# A nanobody against an insect ubiquitin-like domain

A phenylalanine at the very end of the target sequence gave this site its most distinctive feature, a large ring lying against the nanobody's framework and CDRs. The target was a ubiquitin-like domain-containing protein from Endopterygota, possibly just one domain of it.

Target: MIITLKNLQQQTFTIEIDPSKTVKDLKDKIEAQEKYPALHQKLIYAGKILVDDDPLTQYNIDEKKFIVVMVSKPKVAETSTSNTDDAAKERTRYF

Starting nanobody (VHH): QVQLQESGGGLVQAGGSLRLSCAASGSTFSIVYYGWYRQAPGKEREQVAGIFSDGDTDYADSVKGRFTISRDNDTVYLQMNSLKPEDTAVYYCAAIEVSSDYPDGFRKYWGQGTQVTVSS

Predicted starting complex, target first:
Amino acid sequence: MIITLKNLQQQTFTIEIDPSKTVKDLKDKIEAQEKYPALHQKLIYAGKILVDDDPLTQYNIDEKKFIVVMVSKPKVAETSTSNTDDAAKERTRYF
Amino acid sequence: QVQLQESGGGLVQAGGSLRLSCAASGSTFSIVYYGWYRQAPGKEREQVAGIFSDGDTDYADSVKGRFTISRDNDTVYLQMNSLKPEDTAVYYCAAIEVSSDYPDGFRKYWGQGTQVTVSS
Repeated sequence: MIITLKNLQQQTFTIEIDPSKTVKDLKDKIEAQEKYPALHQKLIYAGKILVDDDPLTQYNIDEKKFIVVMVSKPKVAETSTSNTDDAAKERTRYF
Repeated sequence: QVQLQESGGGLVQAGGSLRLSCAASGSTFSIVYYGWYRQAPGKEREQVAGIFSDGDTDYADSVKGRFTISRDNDTVYLQMNSLKPEDTAVYYCAAIEVSSDYPDGFRKYWGQGTQVTVSS
């Protein structure tokens, strides 16, 4: 299945994953692609925080909707040298 | 809709303690995160502490070990110990509601703020 995710900055991305995989497996794929540390990800669907050990099928995810991703720690610093402090698009923390 | 009301601010000497409260009212069932933020004059608003609906917490480095966020139903607290003059700011409660009913997927709500002043 193809999952669409949105962060609090209204940026979207997609992850292709077997729906028999767990929420933890989804977080690991997000880390590999977007560099959000999996340990600090909160994934929210239908007003609920998704639980790591649950299979994705348990949440009845509609591929026409999106999962909200919140990250308590931003991506590790990339080599962006823009002098606007917190200038990397992932350095701004929004909660 | 959600309304947030802060209380507990005031004047305190350096090294002292304050406890802030934030009462949430309205349709709070889809709130997944509460946060405390602060804004000092001439500075940008910054996250201080947050608590997720599953109980996980996060803190700014500048307050780790001194501040504790906690939640009891729809009331969120910030226990502030070992206060420093640099903690002087207006403190705001915020809440994030996540719902597929919103075009943007979420809404963020703010309280009106409570002043904390730490004197030396």

Every structure and binding effect here was computed, not measured. Numbering runs sequentially along each chain rather than by an antibody scheme. All swaps were in the binder, and each variant was compared with the parent sequence, the best design up to that point.

## The CDR2 and CDR3 edges

The first variant was D56K/K108R. Asp56 in CDR2 had formed a salt bridge with target Lys42, and Lys108 in CDR3 a hydrogen bond to the backbone of the target's terminal Phe95. The pair was predicted to bind far more weakly. Arg108 only grazed target Leu8 and Phe95, while Lys56 put a positive charge beside Lys42. Turning attraction into repulsion was the likelier cause, though the swaps were not separated.

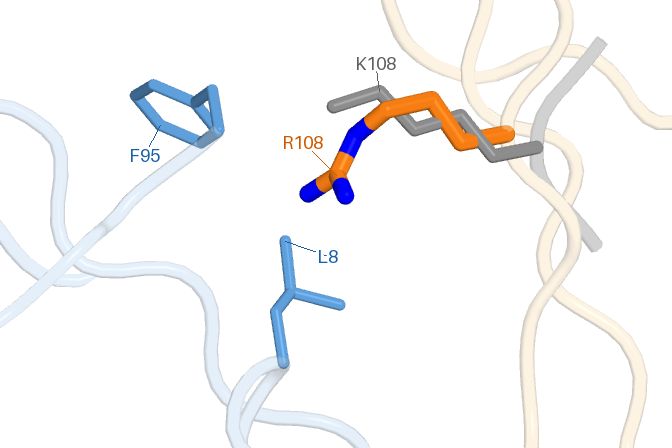
K108R near target Leu8 and Phe95, with the old side chain gray, the new one orange and target residues blue. Dashes in these pictures mark polar contacts in a single prediction; a bond that most other predictions lack is treated as absent in the text.

F52R replaced a CDR2 ring that rested on target Lys42, Ile49, Met70 and Phe95. The predicted effect was strongly negative, and the binder could not be placed reliably. Arginine probably suited neither the greasy surface nor the neighboring lysine.

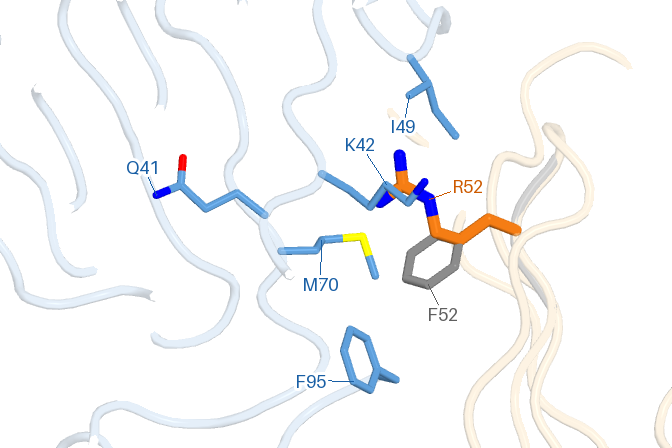
F52R laid onto the parent's pose, with target Lys42, Ile49, Met70 and Phe95.

F29D/F106P changed Phe29 in CDR1, which had no lasting target contact, and Phe106 in CDR3, which lay against target Leu8. Predicted binding stayed about level, so the parent was kept. Pro106 touched target Leu8 and Val68, while binder Asp104 stopped packing on target Gln10. A smaller nonpolar ring apparently sufficed here.

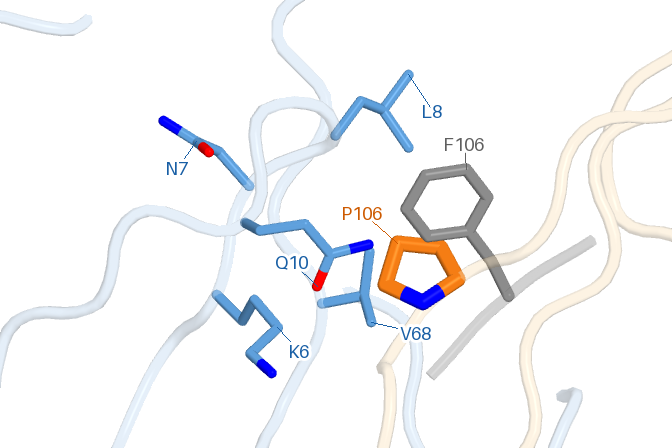
F106P beside target Leu8, Gln10 and Val68.

S99D/K108R paired a swap at Ser99, which had no stable contact, with the removal of Lys108 and its hydrogen bond to target Phe95. The computed effect was neutral, and neither swap was retained. Asp99 stayed unengaged and Arg108 made only glancing contacts, although binder Asp101 gained a salt bridge to target Lys65. This tolerance of Arg108 pointed further toward D56K as the earlier problem.

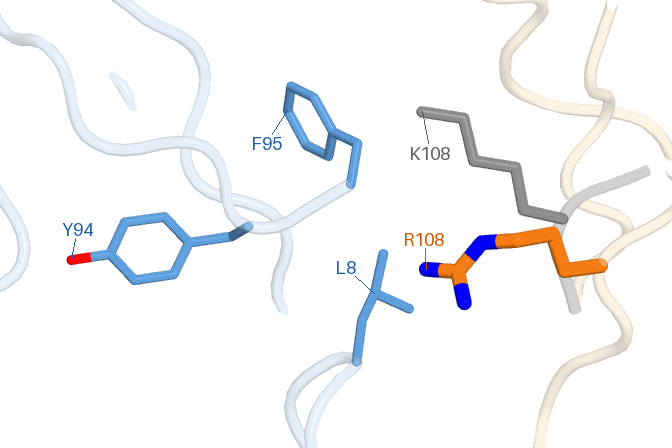
K108R with target Leu8, Tyr94 and Phe95.

D54T altered a CDR2 aspartate that paired with target Lys42 and leaned on Ile49. It was predicted to impair binding severely, and no dependable pose emerged. Threonine cannot form a salt bridge, which suggested that the charge mattered.

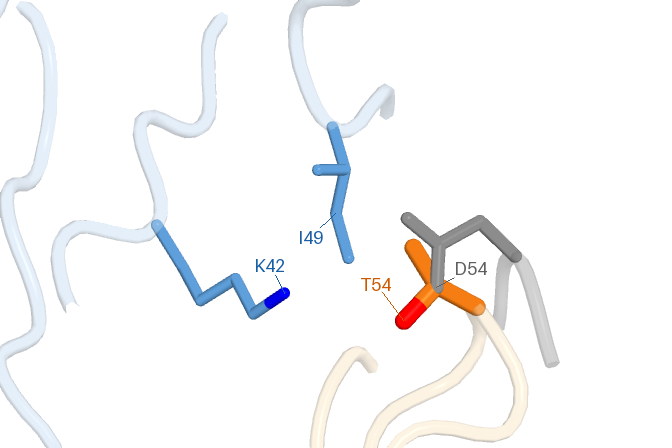
D54T next to target Lys42 and Ile49.

## The target loop around Gly47

In V32N/S100P, Val32 of CDR1 had sat on target Ile44 and Gly47, and Ser100 of CDR3 had just brushed target Lys65. The variant was predicted to bind more tightly and became the parent sequence. Asn32 kept the packing and added a hydrogen bond to the Gly47 backbone. Pro100 settled against target Tyr45, Ala46 and Lys65, hydrogen bonding to the lysine through its backbone.

Nearby, binder Val98 gained a backbone-to-backbone hydrogen bond with target Gly47, Asp104 a backbone hydrogen bond to target Lys6, and Phe106 a contact with target Val68. Packing was lost between binder Ile96 and target Phe95, and between Asp104 and target Gln10. A closer fit to the loop's exposed backbone plausibly explained the gain, but neither swap could be credited alone.

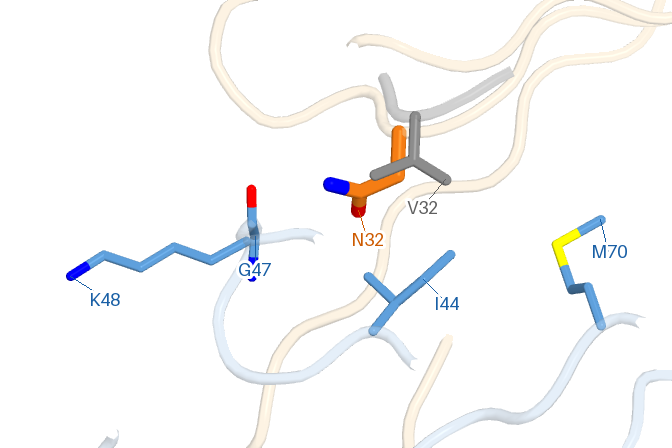
V32N against target Ile44, Gly47 and Lys48.

P100E then replaced the proline lying on target Tyr45, Ala46 and Lys65. This was computed to be unfavorable. Glu100 hydrogen bonded to the Ala46 backbone and touched Lys65, but formed no salt bridge. Despite new contacts further along CDR3, binder Asn32 lost its packing on Gly47, Val98 its hydrogen bond there, and Ile96 its contact with target Leu8. The long, charged side chain may have shifted CDR3.

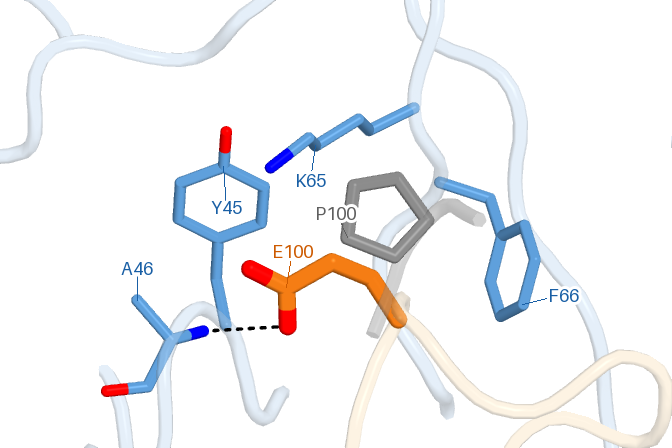
P100E with target Tyr45, Ala46 and Lys65.

## Lys42 and the hydrophobic face

D54V revisited the aspartate contacting target Lys42 and Ile49. The variant was predicted to bind much more weakly. Val54 still touched Ile49, but the salt bridge was gone, as was the bond from binder Val98 to target Gly47. Together with the threonine result, this implied that similar size could not substitute for the carboxylate.

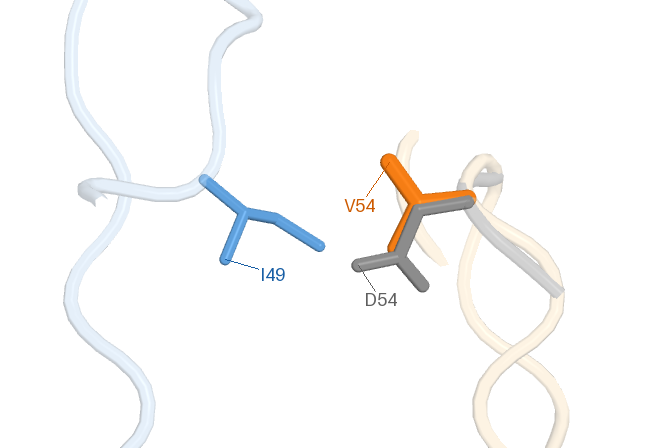
D54V near target Ile49, with the old binder laid onto the new pose.

F52S exchanged the ring covering target Lys42, Ile49 and Met70 for a small hydroxyl side chain. Its predicted effect was sharply negative. Ser52 reached only Lys42, and contacts from binder Asn32 and Val98 to target Gly47 slipped too. Uncovering the nonpolar patch probably loosened the wider interface.

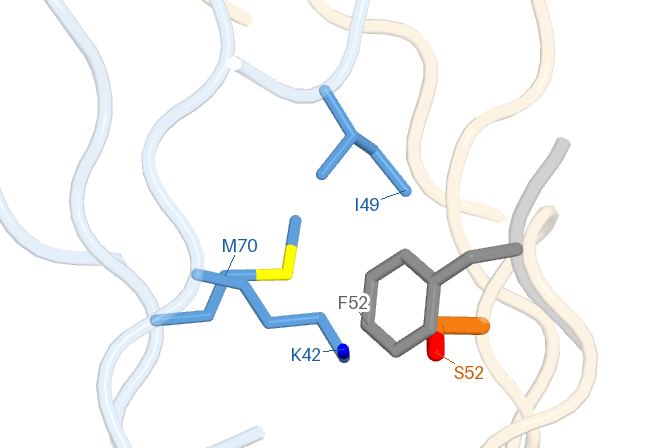
F52S over target Lys42, Ile49 and Met70.

V98F enlarged the CDR3 residue that sat on target Ile44 and Val68 and bonded to the Gly47 backbone. It was computed to be highly unfavorable. Phe98 kept those contacts and even reached target Met70. However, binder Asn32 left target Ile44, Asp104 lost its bond to target Lys6, and Phe106 left target Gln10. The ring seemed to gain contact by displacing its neighbors.

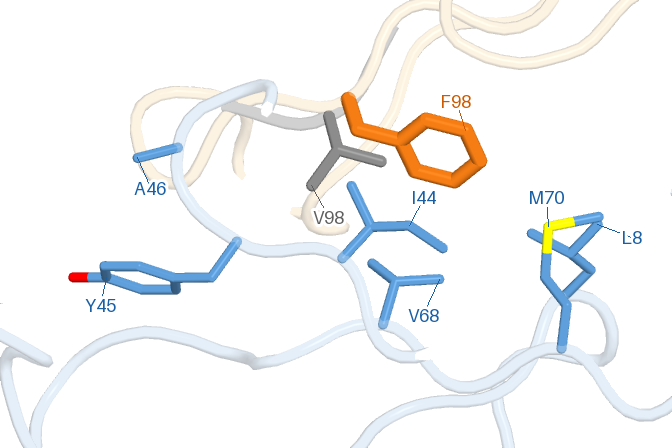
V98F among target Ile44, Val68 and Met70.

F52N/S53F removed the ring from target Lys42, Ile49 and Met70 and put one next door, where Ser53 had skimmed Ile49. This was predicted to impair binding greatly, leaving no trustworthy pose. The result fit a need for nonpolar bulk at position 52 itself, although Phe53 could have contributed.

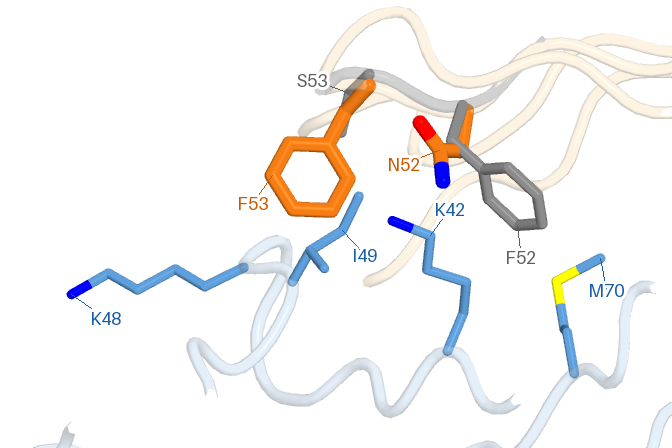
F52N/S53F laid onto the parent's pose, with target Lys42, Ile49 and Met70.

## CDR3 between Leu8 and Lys65

I96V trimmed a methylene from a residue touching target Leu8. The predicted effect was positive, and the swap joined the parent sequence. Val96 still met Leu8, and binder Asp104 regained its packing on target Gln10. The loop may have settled more easily, but the contacts offered little explanation.

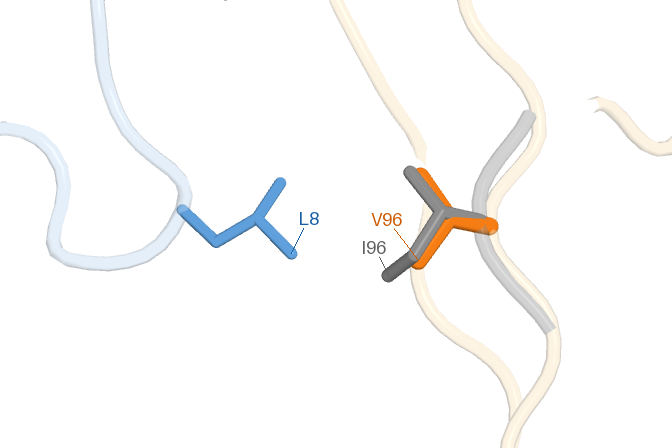
I96V beside target Leu8.

S53G/V98L changed Ser53, in light contact with target Ile49, and Val98, which engaged target Ile44, Val68 and Gly47. Binding was predicted to be far weaker, with no reliable placement of the binder. Leucine may have crowded position 98 as phenylalanine seemed to, or glycine may have made CDR2 too flexible.

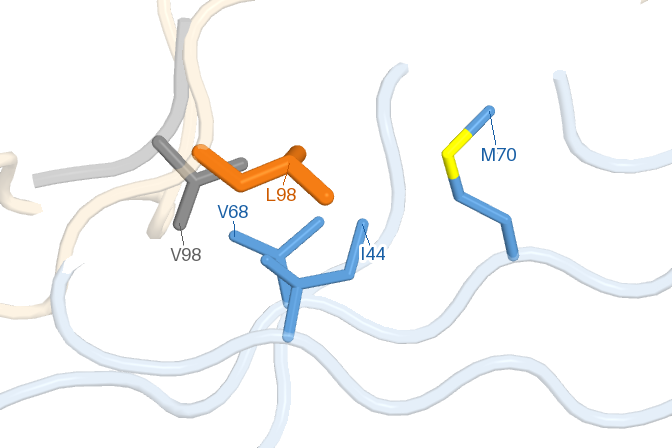
V98L laid onto the parent's pose, with target Ile44, Val68 and Met70.

S99E/D101E involved CDR3 residues that had no persistent target contact in the parent. The pair was predicted to improve binding and was carried forward. Glu101 formed a salt bridge with target Lys65, while Glu99 remained free and binder Pro100 lost its backbone bond to that lysine. Glutamate's extra reach was a plausible reason, though neither swap was tested alone.

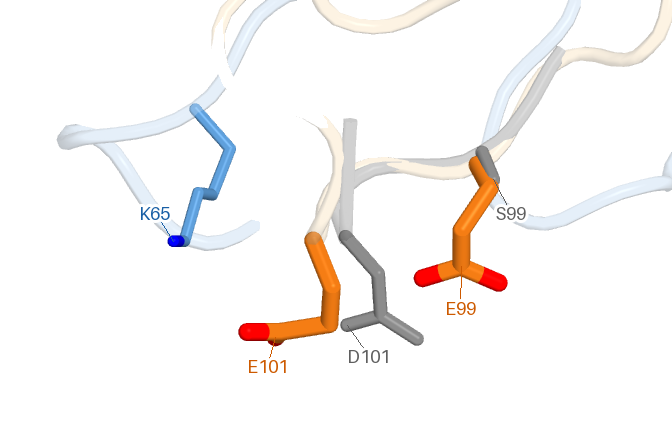
S99E/D101E near target Lys65.

P100S/K108M replaced Pro100, on target Tyr45, Ala46 and Lys65, and Lys108, by now only grazing target Leu8 and Phe95. Predicted binding was essentially unchanged, and the parent stood. Ser100 kept Tyr45 and Lys65, and Met108 rested on Leu8. Proline therefore looked dispensable in this background, unless the methionine offset its loss.

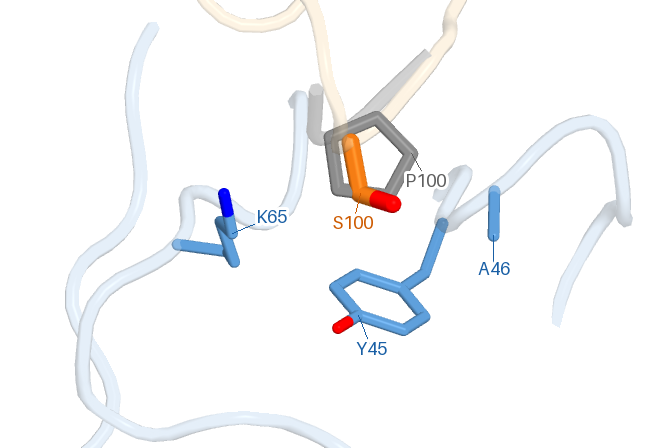
P100S with target Tyr45, Ala46 and Lys65.

F106Y added a hydroxyl to a ring contacting target Lys6, Leu8, Gln10 and Val68. It was computed to make little difference and was not adopted. Tyr106 hydrogen bonded to the Leu8 backbone and stayed on Leu8 and Val68, but no longer packed on Lys6 or Gln10. Gain and loss may have cancelled.

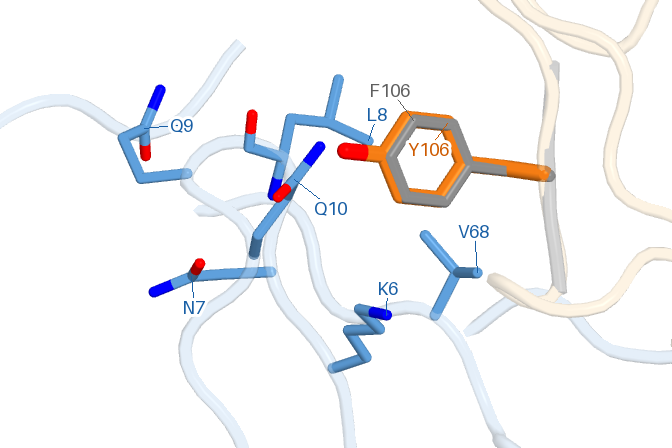
F106Y among target Lys6, Leu8, Gln10 and Val68.

## CDR2 and the target's C-terminal end

S53I/D58W changed Ser53, at the edge of target Ile49, and Asp58, which formed a salt bridge with target Arg93 and touched Phe95. The predicted effect was strongly negative. Ile53 packed on Ile49, and Trp58 lay against target Ser72 and Phe95, hydrogen bonding to the Ser72 backbone. Binder Gln47 traded its hydrogen bond to Arg93 for one to the Phe95 backbone, and Val96 reached target Met70. Losing the polar links to Arg93 may have outweighed these gains, though Ile53 could share the blame.

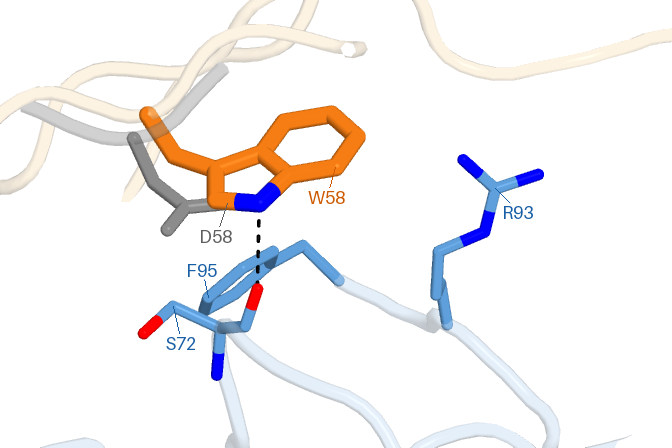
D58W with target Ser72, Arg93 and Phe95.

## What the target wants from a binder

The best design carried V32N/I96V/S99E/S100P/D101E. It was predicted to bind much more tightly than the starting nanobody, with a confidently modelled interface.

Final sequence: QVQLQESGGGLVQAGGSLRLSCAASGSTFSINYYGWYRQAPGKEREQVAGIFSDGDTDYADSVKGRFTISRDNDTVYLQMNSLKPEDTAVYYCAAVEVEPEYPDGFRKYWGQGTQVTVSS

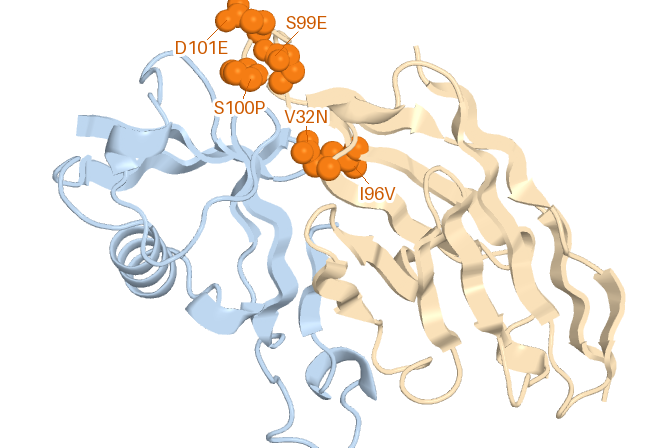
The final complex, with the target pale blue, the binder pale orange and side chains that differ from the start as orange spheres.

The predictions favored a closely fitted nonpolar center: a large hydrophobic ring at binder position 52 over target Ile44, Ile49 and Met70, and compact valines at 98, on target Ile44 and Val68, and at 96, on target Leu8. Binder Tyr33 and Tyr37 flanked target Phe95 but were never varied.

Around that center, they favored acids facing the target's basic residues: Asp54 and Asp56 at Lys42, Asp58 at Arg93 and Glu101 at Lys65, with the best evidence for Asp54. The untested Asp104 likewise paired with target Lys6. At the target's Gly47 loop, the preferred combination was a hydrogen-bonding Asn32 and a small residue at 100. Binder positions 106 and 108 appeared more forgiving.

The changes to avoid, by these predictions, were polar or charged residues at 52, loss or reversal of the CDR2 acids, extra bulk at 98 and glutamate at 100. Ser53 was safest left alone, since every variant that changed it was predicted to bind far more weakly, though always alongside another swap.